# Minibinder design against a DCN1-like protein

The target was a DCN1-like protein from a bony vertebrate, possibly a single domain of it. The site was a largely helical surface near the start of the chain, with hydrophobic residues, charged residues and short loops. All structures and outcomes here were computed, and none came from an assay.

Target sequence: MDTEKLRALLPRLEQELKDTVKFKDFYQFTFTFAKNPGQKGLDLEMAVAYWNLVLSGRFKFLDLWNTFLLEHHKRSIPRDTWNLLLDFGNMIADDMSNYDEEGAWPVLIDDFVEYARPVVTGSKRSPF

Starting binder, 79 residues: EEELKEISKILQEIWKEIQKIIESRKEKEERFLEKAGSSSEDREEYRRLVAEIYEELEEVLEQLLKLTLLAYRIEKEEQ

Here is the predicted structure of the unmutated complex.
Amino acid sequence: MDTEKLRALLPRLEQELKDTVKFKDFYQFTFTFAKNPGQKGLDLEMAVAYWNLVLSGRFKFLDLWNTFLLEHHKRSIPRDTWNLLLDFGNMIADDMSNYDEEGAWPVLIDDFVEYARPVVTGSKRSPF
Amino acid sequence: EEELKEISKILQEIWKEIQKIIESRKEKEERFLEKAGSSSEDREEYRRLVAEIYEELEEVLEQLLKLTLLAYRIEKEEQ
């Protein structure tokens, strides 16, 4: 593979990924590509690195999510948690008021919402 | 395909570079912590070391993203 040819393709790929369906497919592909072939899950450090690369500017709670994981989680991220985090970020309200604890979310995302709600609703006094 | 195998090999090399940067940061941080509570010069040196680490990491992470985008494109063409 010629590196110059590779570099020329990047702007077109980024333009194509503005489509939300294509982006979701790319996001889910990223888990499979990034994990070690002999492992079921993705190592936490690799997951955090990739989340920062692909979800920057797309997931409002990215920094809080990463902080939560460092404080509360094992070293491996399951595929279903990876896949559903994008859906969660796309649907969740700023105060997380629309989160359904009885929904089919992974336990780790349920735990994140429990951790995060006090922070996002009472962590700062807003004059507005 | 052979292209995907080669790209996967590059991914593992990039991941090894990330591990080296993290380990180097830990060593520098431990040395700094042994001097905790030190002068203004020591705090400035710490900030400089952290900035150097982030510059190296940013370059490696950019390559990681480009590699991932390319692997995705190849995967879609093989379907």
């Amino acid at each position: 593979m010629d590196t110059e040819k590779l570099r020329a393709l990047l702007p077109r790929l980024e333009q194509e990924l503005k489509d939300t369906v294509k982006f979701k497919d790319f996001y889910q592909f990223t888990f499979t590509f990034a994990k070690n072939p002999g492992q079921k899950g993705l190592d936490l450090e690799m997951a955090v690195a990739y989340w920062n690369l692909v979800l920057s500017g797309r997931f409002k709670f990215l920094d809080l999510w990463n902080t939560f994981l460092l404080e509360h989680h094992k070293r491996s991220i399951p595929r279903d948690t990876w896949n559903l985090l994008l859906d969660f970020g796309n649907m969740i309200a700023d105060d997380m008021s629309n989160y359904d604890e009885e929904g089919a979310w992974p336990v780790l995302i349920d735990d994140f919402v429990e951790y995060a709600r006090p922070v996002v609703t009472g962590s700062k006094r807003s004059p507005f | 395909e052979e292209e995907l195998k080669e790209i996967s090999k590059i991914l593992q090399e990039i991941w090894k570079e990330i591990q080296k940067i993290i380990e180097s940061r830990k060593e520098k941080e431990e040395r700094f912590l042994e001097k905790a509570g030190s002068s203004s010069e020591d705090r400035e040196e710490y900030r400089r070391l952290v900035a150097e680490i982030y510059e190296e990491l940013e370059e490696v992470l950019e390559q990681l993203l480009k590699l991932t985008l390319l692997a995705y494109r190849i995967e879609k063409e093989e379907q």

The starting binder had no reliably predicted position on the target. Each step made one or more changes to the parent, meaning the best binder up to that point.

## The helical face

In step 1, with p.Leu64Met and p.Tyr72Trp, the binder was predicted to bind more strongly. It now had a defined pose, in which Met64, on helix 2, lay against target Tyr50. Trp72 nestled among target Leu17, Lys22, Phe26 and Phe29 and hydrogen-bonded to target Asp25. An indole offers both a broad hydrophobic face and a hydrogen-bond donor, which plausibly suited this spot, though neither change was tested alone. This variant became the parent.

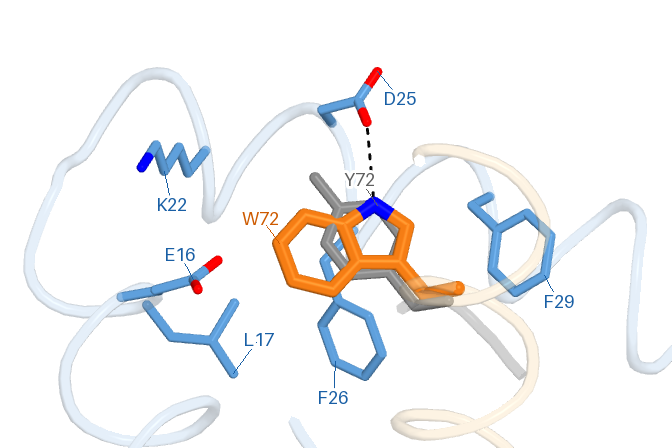
The p.Tyr72Trp change near target Leu17, Lys22, Asp25, Phe26 and Phe29, with the old side chain gray, the new one orange and target residues blue. Throughout, dashed lines are the polar contacts of just the one model drawn; a bond that most other predictions lack is treated as absent in the text.

Relative to the parent, p.Lys66Arg and p.Leu67Phe in step 2 made an equivalent binder in the model. Arg66 rested on target Leu10 as lysine had, while position 67 traded a glancing contact with target Phe33 for packing against target Leu6. The parent stayed.

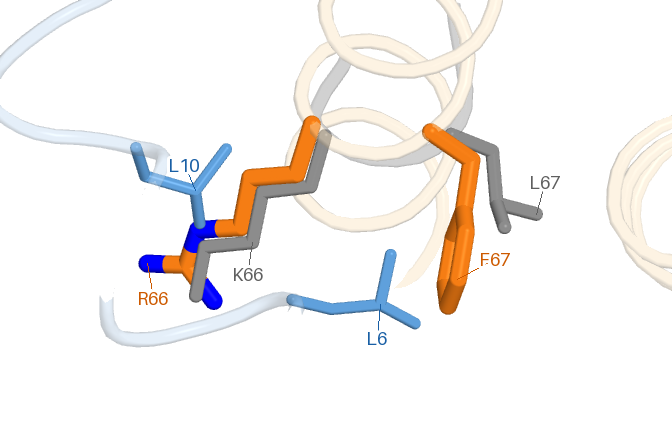
The p.Lys66Arg and p.Leu67Phe changes beside target Leu6 and Leu10.

The p.Leu69Asp variant of step 3 was severely impaired in predicted binding. Leu69 had sat among target Leu10, Leu13, Leu17 and Phe26, and with aspartate there the binder had no dependable pose. Burying a carboxylate among these hydrophobic residues was probably too costly, and the change was dropped.

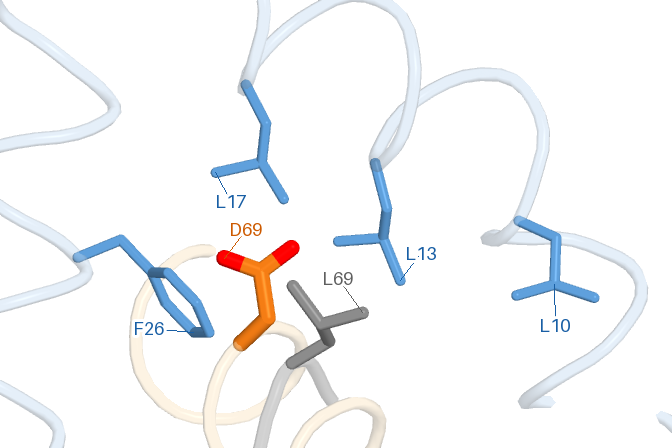
The p.Leu69Asp change with target Leu10, Leu13, Leu17 and Phe26.

In step 4, the p.Ser8Val variant showed essentially unchanged computed binding. Neither side chain at this helix 1 position kept in contact with the target, so the added hydrophobic surface had no apparent partner. Serine remained.

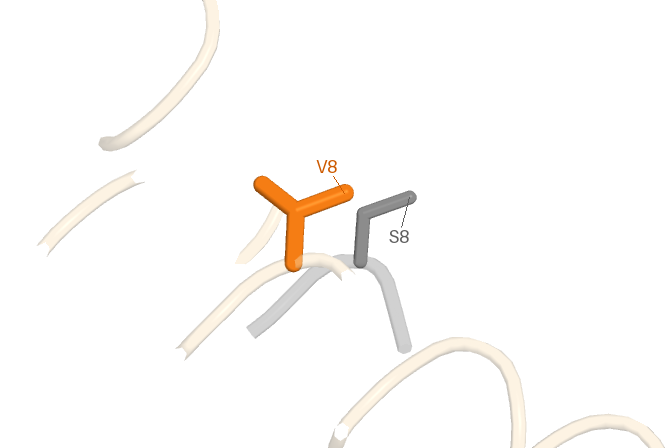
The p.Ser8Val change, with the old binder laid onto the new pose and no target residue near enough to draw.

## The charged rim and neighbouring packing

The predicted outcome of p.Lys66Asp, p.Arg73Glu and p.Lys76Arg in step 5 was a gain in binding. Arg73 had formed a salt bridge with target Glu16. Now Glu73 paired with target Arg12, still touching target Leu13, and Arg76 took over target Glu16, giving up lysine's bridge to target Asp25. Asp66 kept the contact with target Leu10.

The rearranged pairs may have fitted the rim better, although each new residue also lay near a like charge: Asp66 by target Glu14, Glu73 by target Glu16 and Arg76 by target Arg12. All three changes were carried forward.

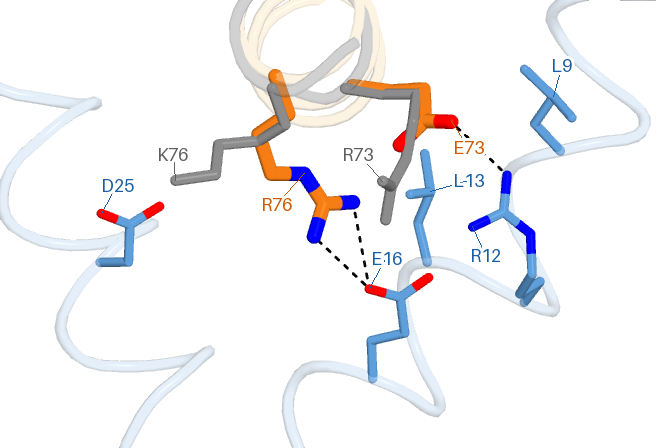
The p.Arg73Glu and p.Lys76Arg changes near target Arg12, Leu13, Glu16 and Asp25.

In step 6, the variant with p.Leu11Ala, p.Asp66Arg, p.Leu69Phe and p.Ala71Arg seemed from the prediction to bind less strongly than the parent. Ala11 only grazed target Phe33, Arg66 added target Leu6, and Arg71 kept alanine's partners, target Phe29 and Phe33. The pose moved, with Phe69 leaving target Leu10 and Leu17 for target Leu9, Arg12 and Glu16, and Trp72 also losing target Leu17. The ring may have been too bulky for leucine's place, but it was one change of four. None was kept.

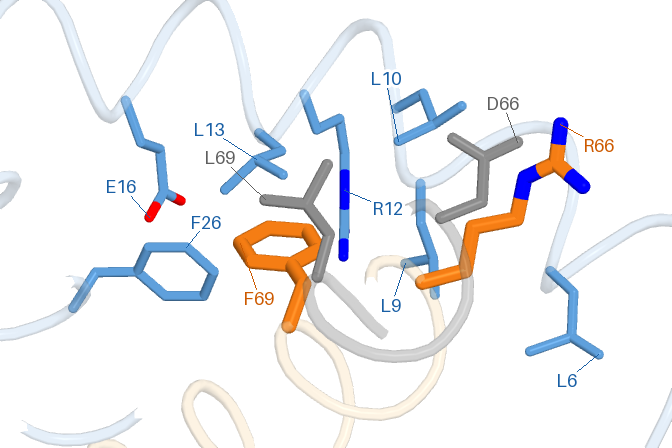
The p.Leu69Phe and p.Asp66Arg changes among target Leu6, Leu9, Leu10, Arg12, Leu13, Glu16 and Phe26.

Given p.Leu61Ile, p.Asp66Asn, p.Glu73Lys and p.Arg76Leu in step 7, the binder was expected to bind more weakly. Ile61 added target Ala49 to its contact with target Leu53, and Asn66 removed the like-charge pairing with target Glu14. Lys73 bridged to target Glu16 instead of target Arg12, while Leu76 could form no salt bridge. Losing the paired charges may have outweighed the relief from repulsion. The parent was retained.

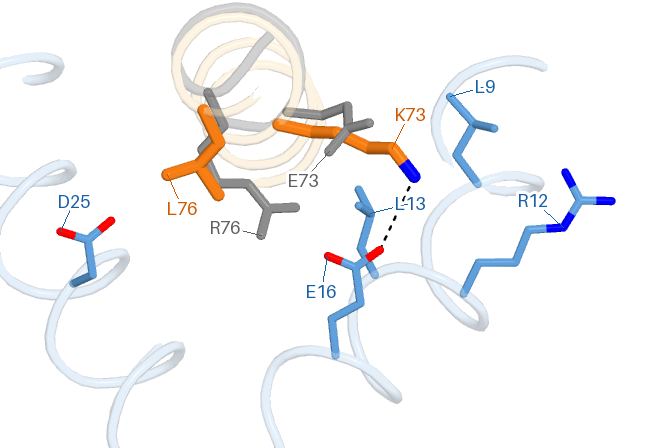
The p.Glu73Lys and p.Arg76Leu changes near target Arg12, Leu13, Glu16 and Asp25.

Against the parent, p.Ile7Thr, p.Leu11Phe, p.Leu61Phe and p.Thr68Ser in step 8 gave a comparable predicted binder. Thr7 still met target Phe33. Phe11 reached beyond that residue to target Ala34, Met46 and Tyr50, and Phe61 added target Ala49. Ser68 preserved threonine's hydrogen bond to target Tyr50 but lost target Phe29 and Thr30. Gains and losses in packing may have cancelled, and the set was not adopted.

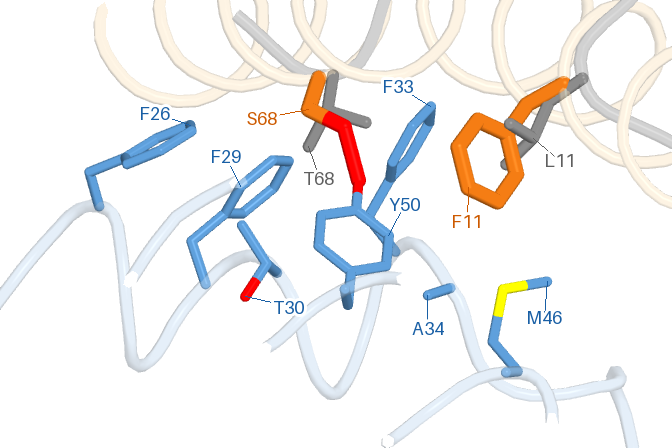
The p.Thr68Ser and p.Leu11Phe changes with target Phe26, Phe29, Thr30, Phe33, Ala34, Met46 and Tyr50.

## The target loop and the middle of helix 2

In step 9, the p.Gln12Arg variant was improved in modelled binding. Glutamine, on helix 1, had just brushed target Asn36. Arginine lay against that residue, hydrogen-bonded to it, and also bonded to the backbone of target Ala34 and Lys35. Its length and multiple donors probably suited the exposed oxygens where the target helix runs into a loop. This single change entered the parent.

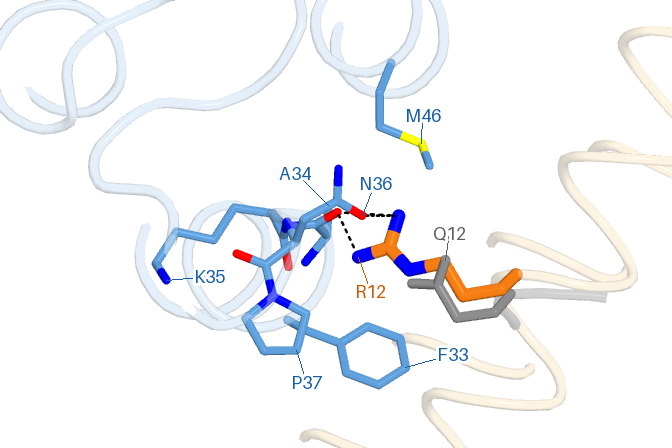
The p.Gln12Arg change beside target Ala34, Lys35 and Asn36.

The step 10 variant, with p.Arg12Ile, p.Met64Glu, p.Asp66Ser and p.Leu69Phe, showed much poorer predicted binding. Ile12 lost hold of the loop. Glu64 hydrogen-bonded to target Tyr50 but left target Leu53, and Ser66 bonded to the backbone of target Leu6. Phe69 lost target Leu10, Leu17 and Phe26, and the pose shifted, as in step 6. The new hydrogen bonds apparently could not offset these losses, so the parent stood.

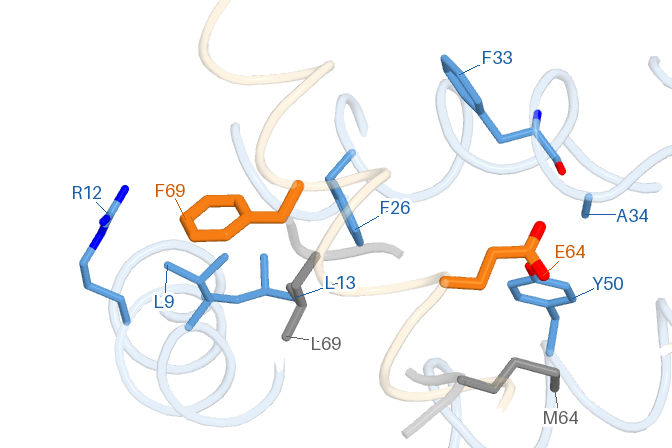
The p.Leu69Phe and p.Met64Glu changes near target Arg12, Leu13, Phe26 and Tyr50.

The computed outcome of p.Glu62Arg in step 11 was no real difference in binding. Neither residue had a lasting target contact, which likely explained why reversing the charge mattered so little. Glutamate stayed.

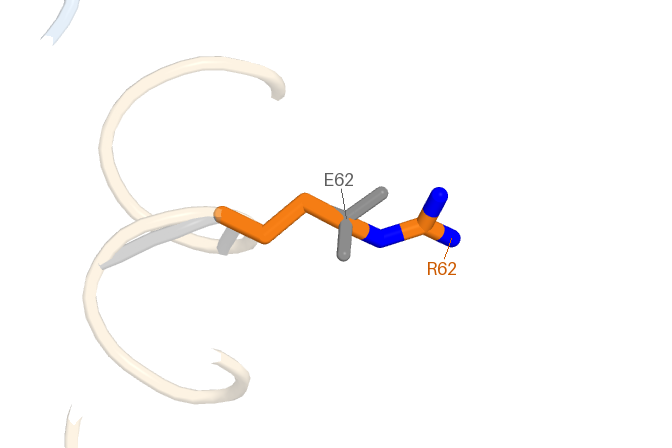
The p.Glu62Arg change, with no target residue within drawing range.

In step 12, the variant with p.Arg12Trp, p.Leu69Val and p.Leu70Lys appeared in the model to bind far less strongly than the parent. Trp12 lay on target Lys35, Asn36 and Met46 without arginine's hydrogen bonds. The shorter Val69 reached only target Phe26, and Lys70 gave up leucine's packing against target Leu6, Leu9 and Leu10. Any of these losses could have contributed, and the variant was discarded.

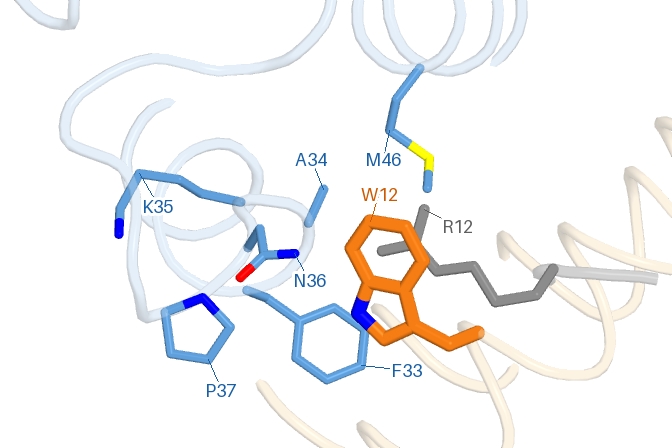
The p.Arg12Trp change near target Lys35, Asn36 and Met46.

## The start of helix 1 and nearby aromatic residues

With p.Glu3Asp in step 13, the binder was predicted to bind about as strongly as before. The shorter side chain only skimmed target Met1, against which glutamate had packed, suggesting that this peripheral contact contributed little. The change was not kept.

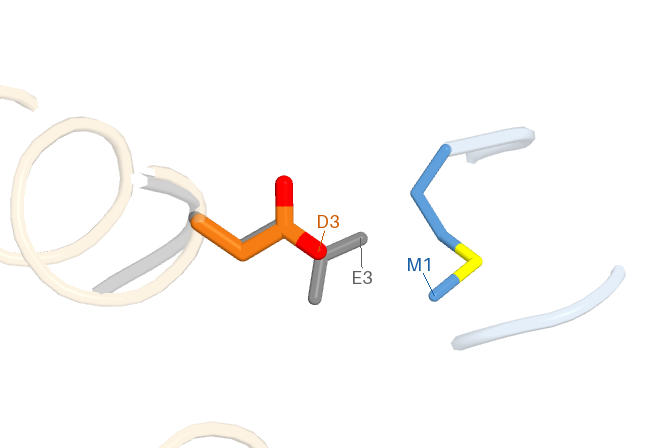
The p.Glu3Asp change next to target Met1.

Relative to the parent, p.Glu3Asp, p.Leu11Val, p.Arg12Leu and p.Leu65Trp in step 14 made a poorer predicted binder. Asp3 left target Met1, and Val11 stayed on target Phe33. Trp65 added target Leu17 and Val54 to leucine's partners, target Phe26 and Leu53. However, Leu12 lost the loop, and Trp15 came away from target Glu45 and Ala49. As p.Glu3Asp alone had been neutral, the other changes were the likelier causes. The parent remained.

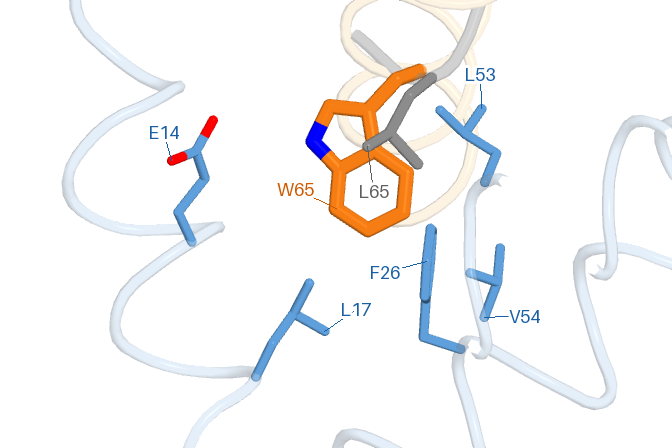
The p.Leu65Trp change with target Leu17, Phe26, Leu53 and Val54.

In step 15, computed binding of the p.Ile7Leu variant was improved. Both isomers packed against target Phe33, so the contacts did not explain the gain, although leucine's greater preference for helices may have helped. Leu7 was carried forward.

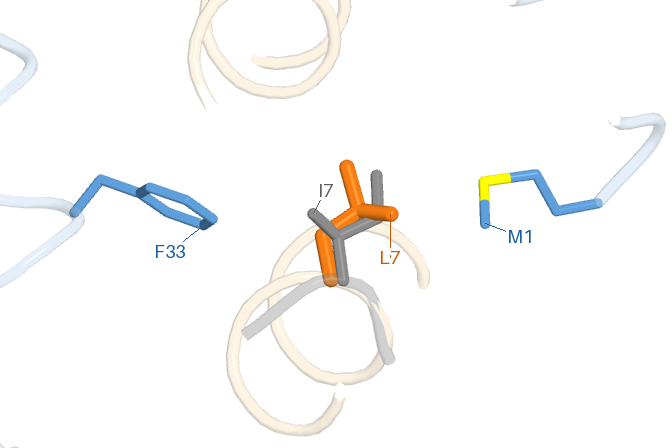
The p.Ile7Leu change near target Met1 and Phe33.

The step 16 variant, carrying p.Leu11Ile, p.Leu65Ile and p.Glu75Ser, showed far poorer modelled binding. Ile11 kept target Phe33 but lost target Tyr50, Ile65 touched target Leu53 as well as Phe26, and Ser75 stayed on target Phe29. Binder Leu67 also lost target Phe33. These modest differences hardly accounted for so large a drop, though two new beta-branched residues might have strained the helices. The set was rejected.

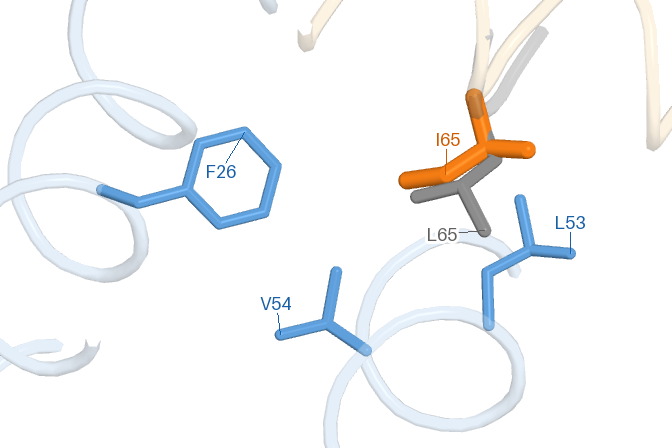
The p.Leu65Ile change beside target Phe26, Leu53 and Val54.

## The edges of helix 2 and the outer positions

The predicted result of p.Leu49Ala, p.Leu70Met, p.Ile74Val and p.Glu75Arg in step 17 was a gain in binding. Position 49 remained away from the target. Met70 added target Arg7 to its contacts with target Leu6 and Leu10, and Val74 gained target Leu6. Arg75 still rested on target Phe29 and now formed a salt bridge with target Asp25. Better packing and charge pairing were both plausible contributors, and all four changes joined the parent.

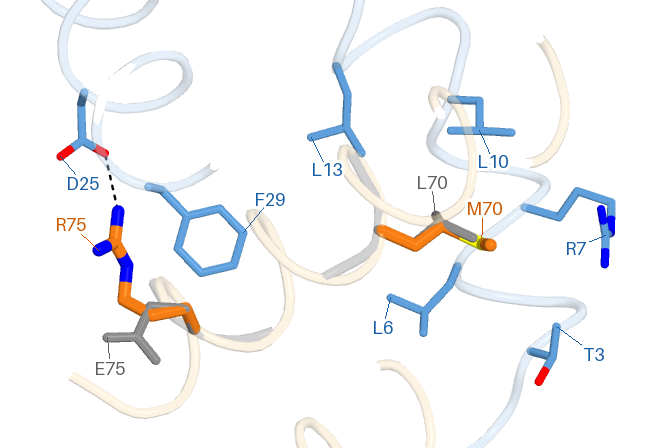
The p.Leu70Met and p.Glu75Arg changes with target Leu6, Arg7, Leu10, Asp25 and Phe29.

In step 18, the p.Lys26Arg variant seemed, by computation, to bind about as strongly as the parent. The change preserved the charge at a helix 1 position where neither residue engaged the target. Lysine was retained.

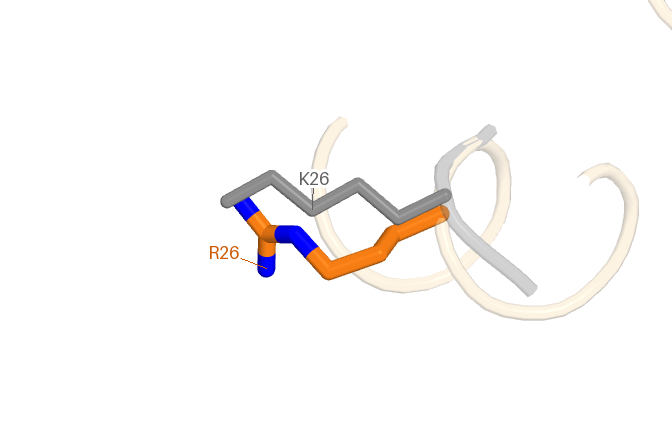
The p.Lys26Arg change, with no target residue close enough to show.

With p.Glu62Arg and p.Gln63Glu in step 19, the binder was expected to bind much as the parent did. Position 63 stayed clear of the target, but Arg62, unlike in step 11, formed a salt bridge with target Glu14. Such an exposed pair may have gained little over contact with water. Neither change was kept.

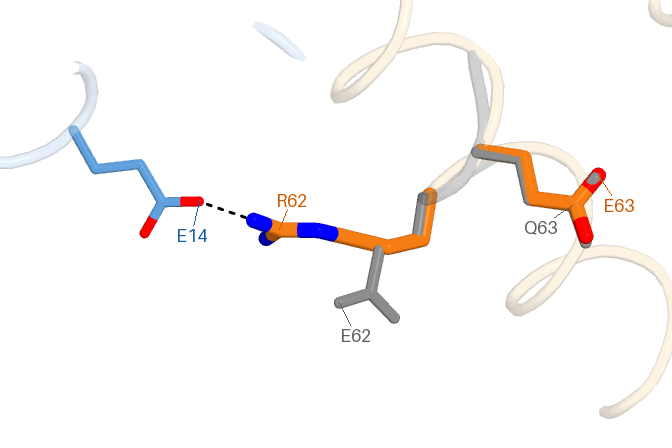
The p.Glu62Arg and p.Gln63Glu changes near target Glu14.

## The whole interface

The best design came from step 17 and included the changes kept in steps 1, 5, 9 and 15. It had a confidently modelled interface and was predicted to bind far better than the starting binder.

Final binder: EEELKELSKILREIWKEIQKIIESRKEKEERFLEKAGSSSEDREEYRRAVAEIYEELEEVLEQMLDLTLMAWEVRREEQ

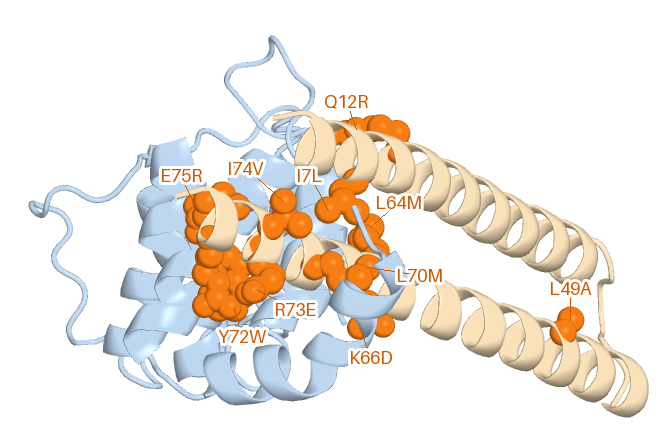
The final complex, with the target pale blue, the binder pale orange and side chains that differ from the start as orange spheres.

The predictions favored a hydrophobic core on binder helix 2. Leu69 fitted among target Leu10, Leu13, Leu17 and Phe26, and Trp72 covered target Phe26 and Phe29 while bonding to target Asp25. Around them, Met64 and Leu65 met target Tyr50 and Phe26, Thr68 supplied a hydroxyl for target Tyr50, and Met70 lay on target Leu6 and Leu10. On helix 1, the favored residues were leucines at 7 and 11 against target Phe33, and Arg12 donating hydrogen bonds to the target loop. At the rim, the best design paired Arg75 with target Asp25 and Arg76 with target Glu16.

The clearest thing to avoid was aspartate at binder position 69. Variants with phenylalanine or valine there, hydrophobic residues at 12, lysine at 70 or smaller or beta-branched residues at 11 also fared worse in prediction, though always alongside other changes. The changes tried at positions 3, 8, 26, 62 and 63 offered no predicted benefit by themselves.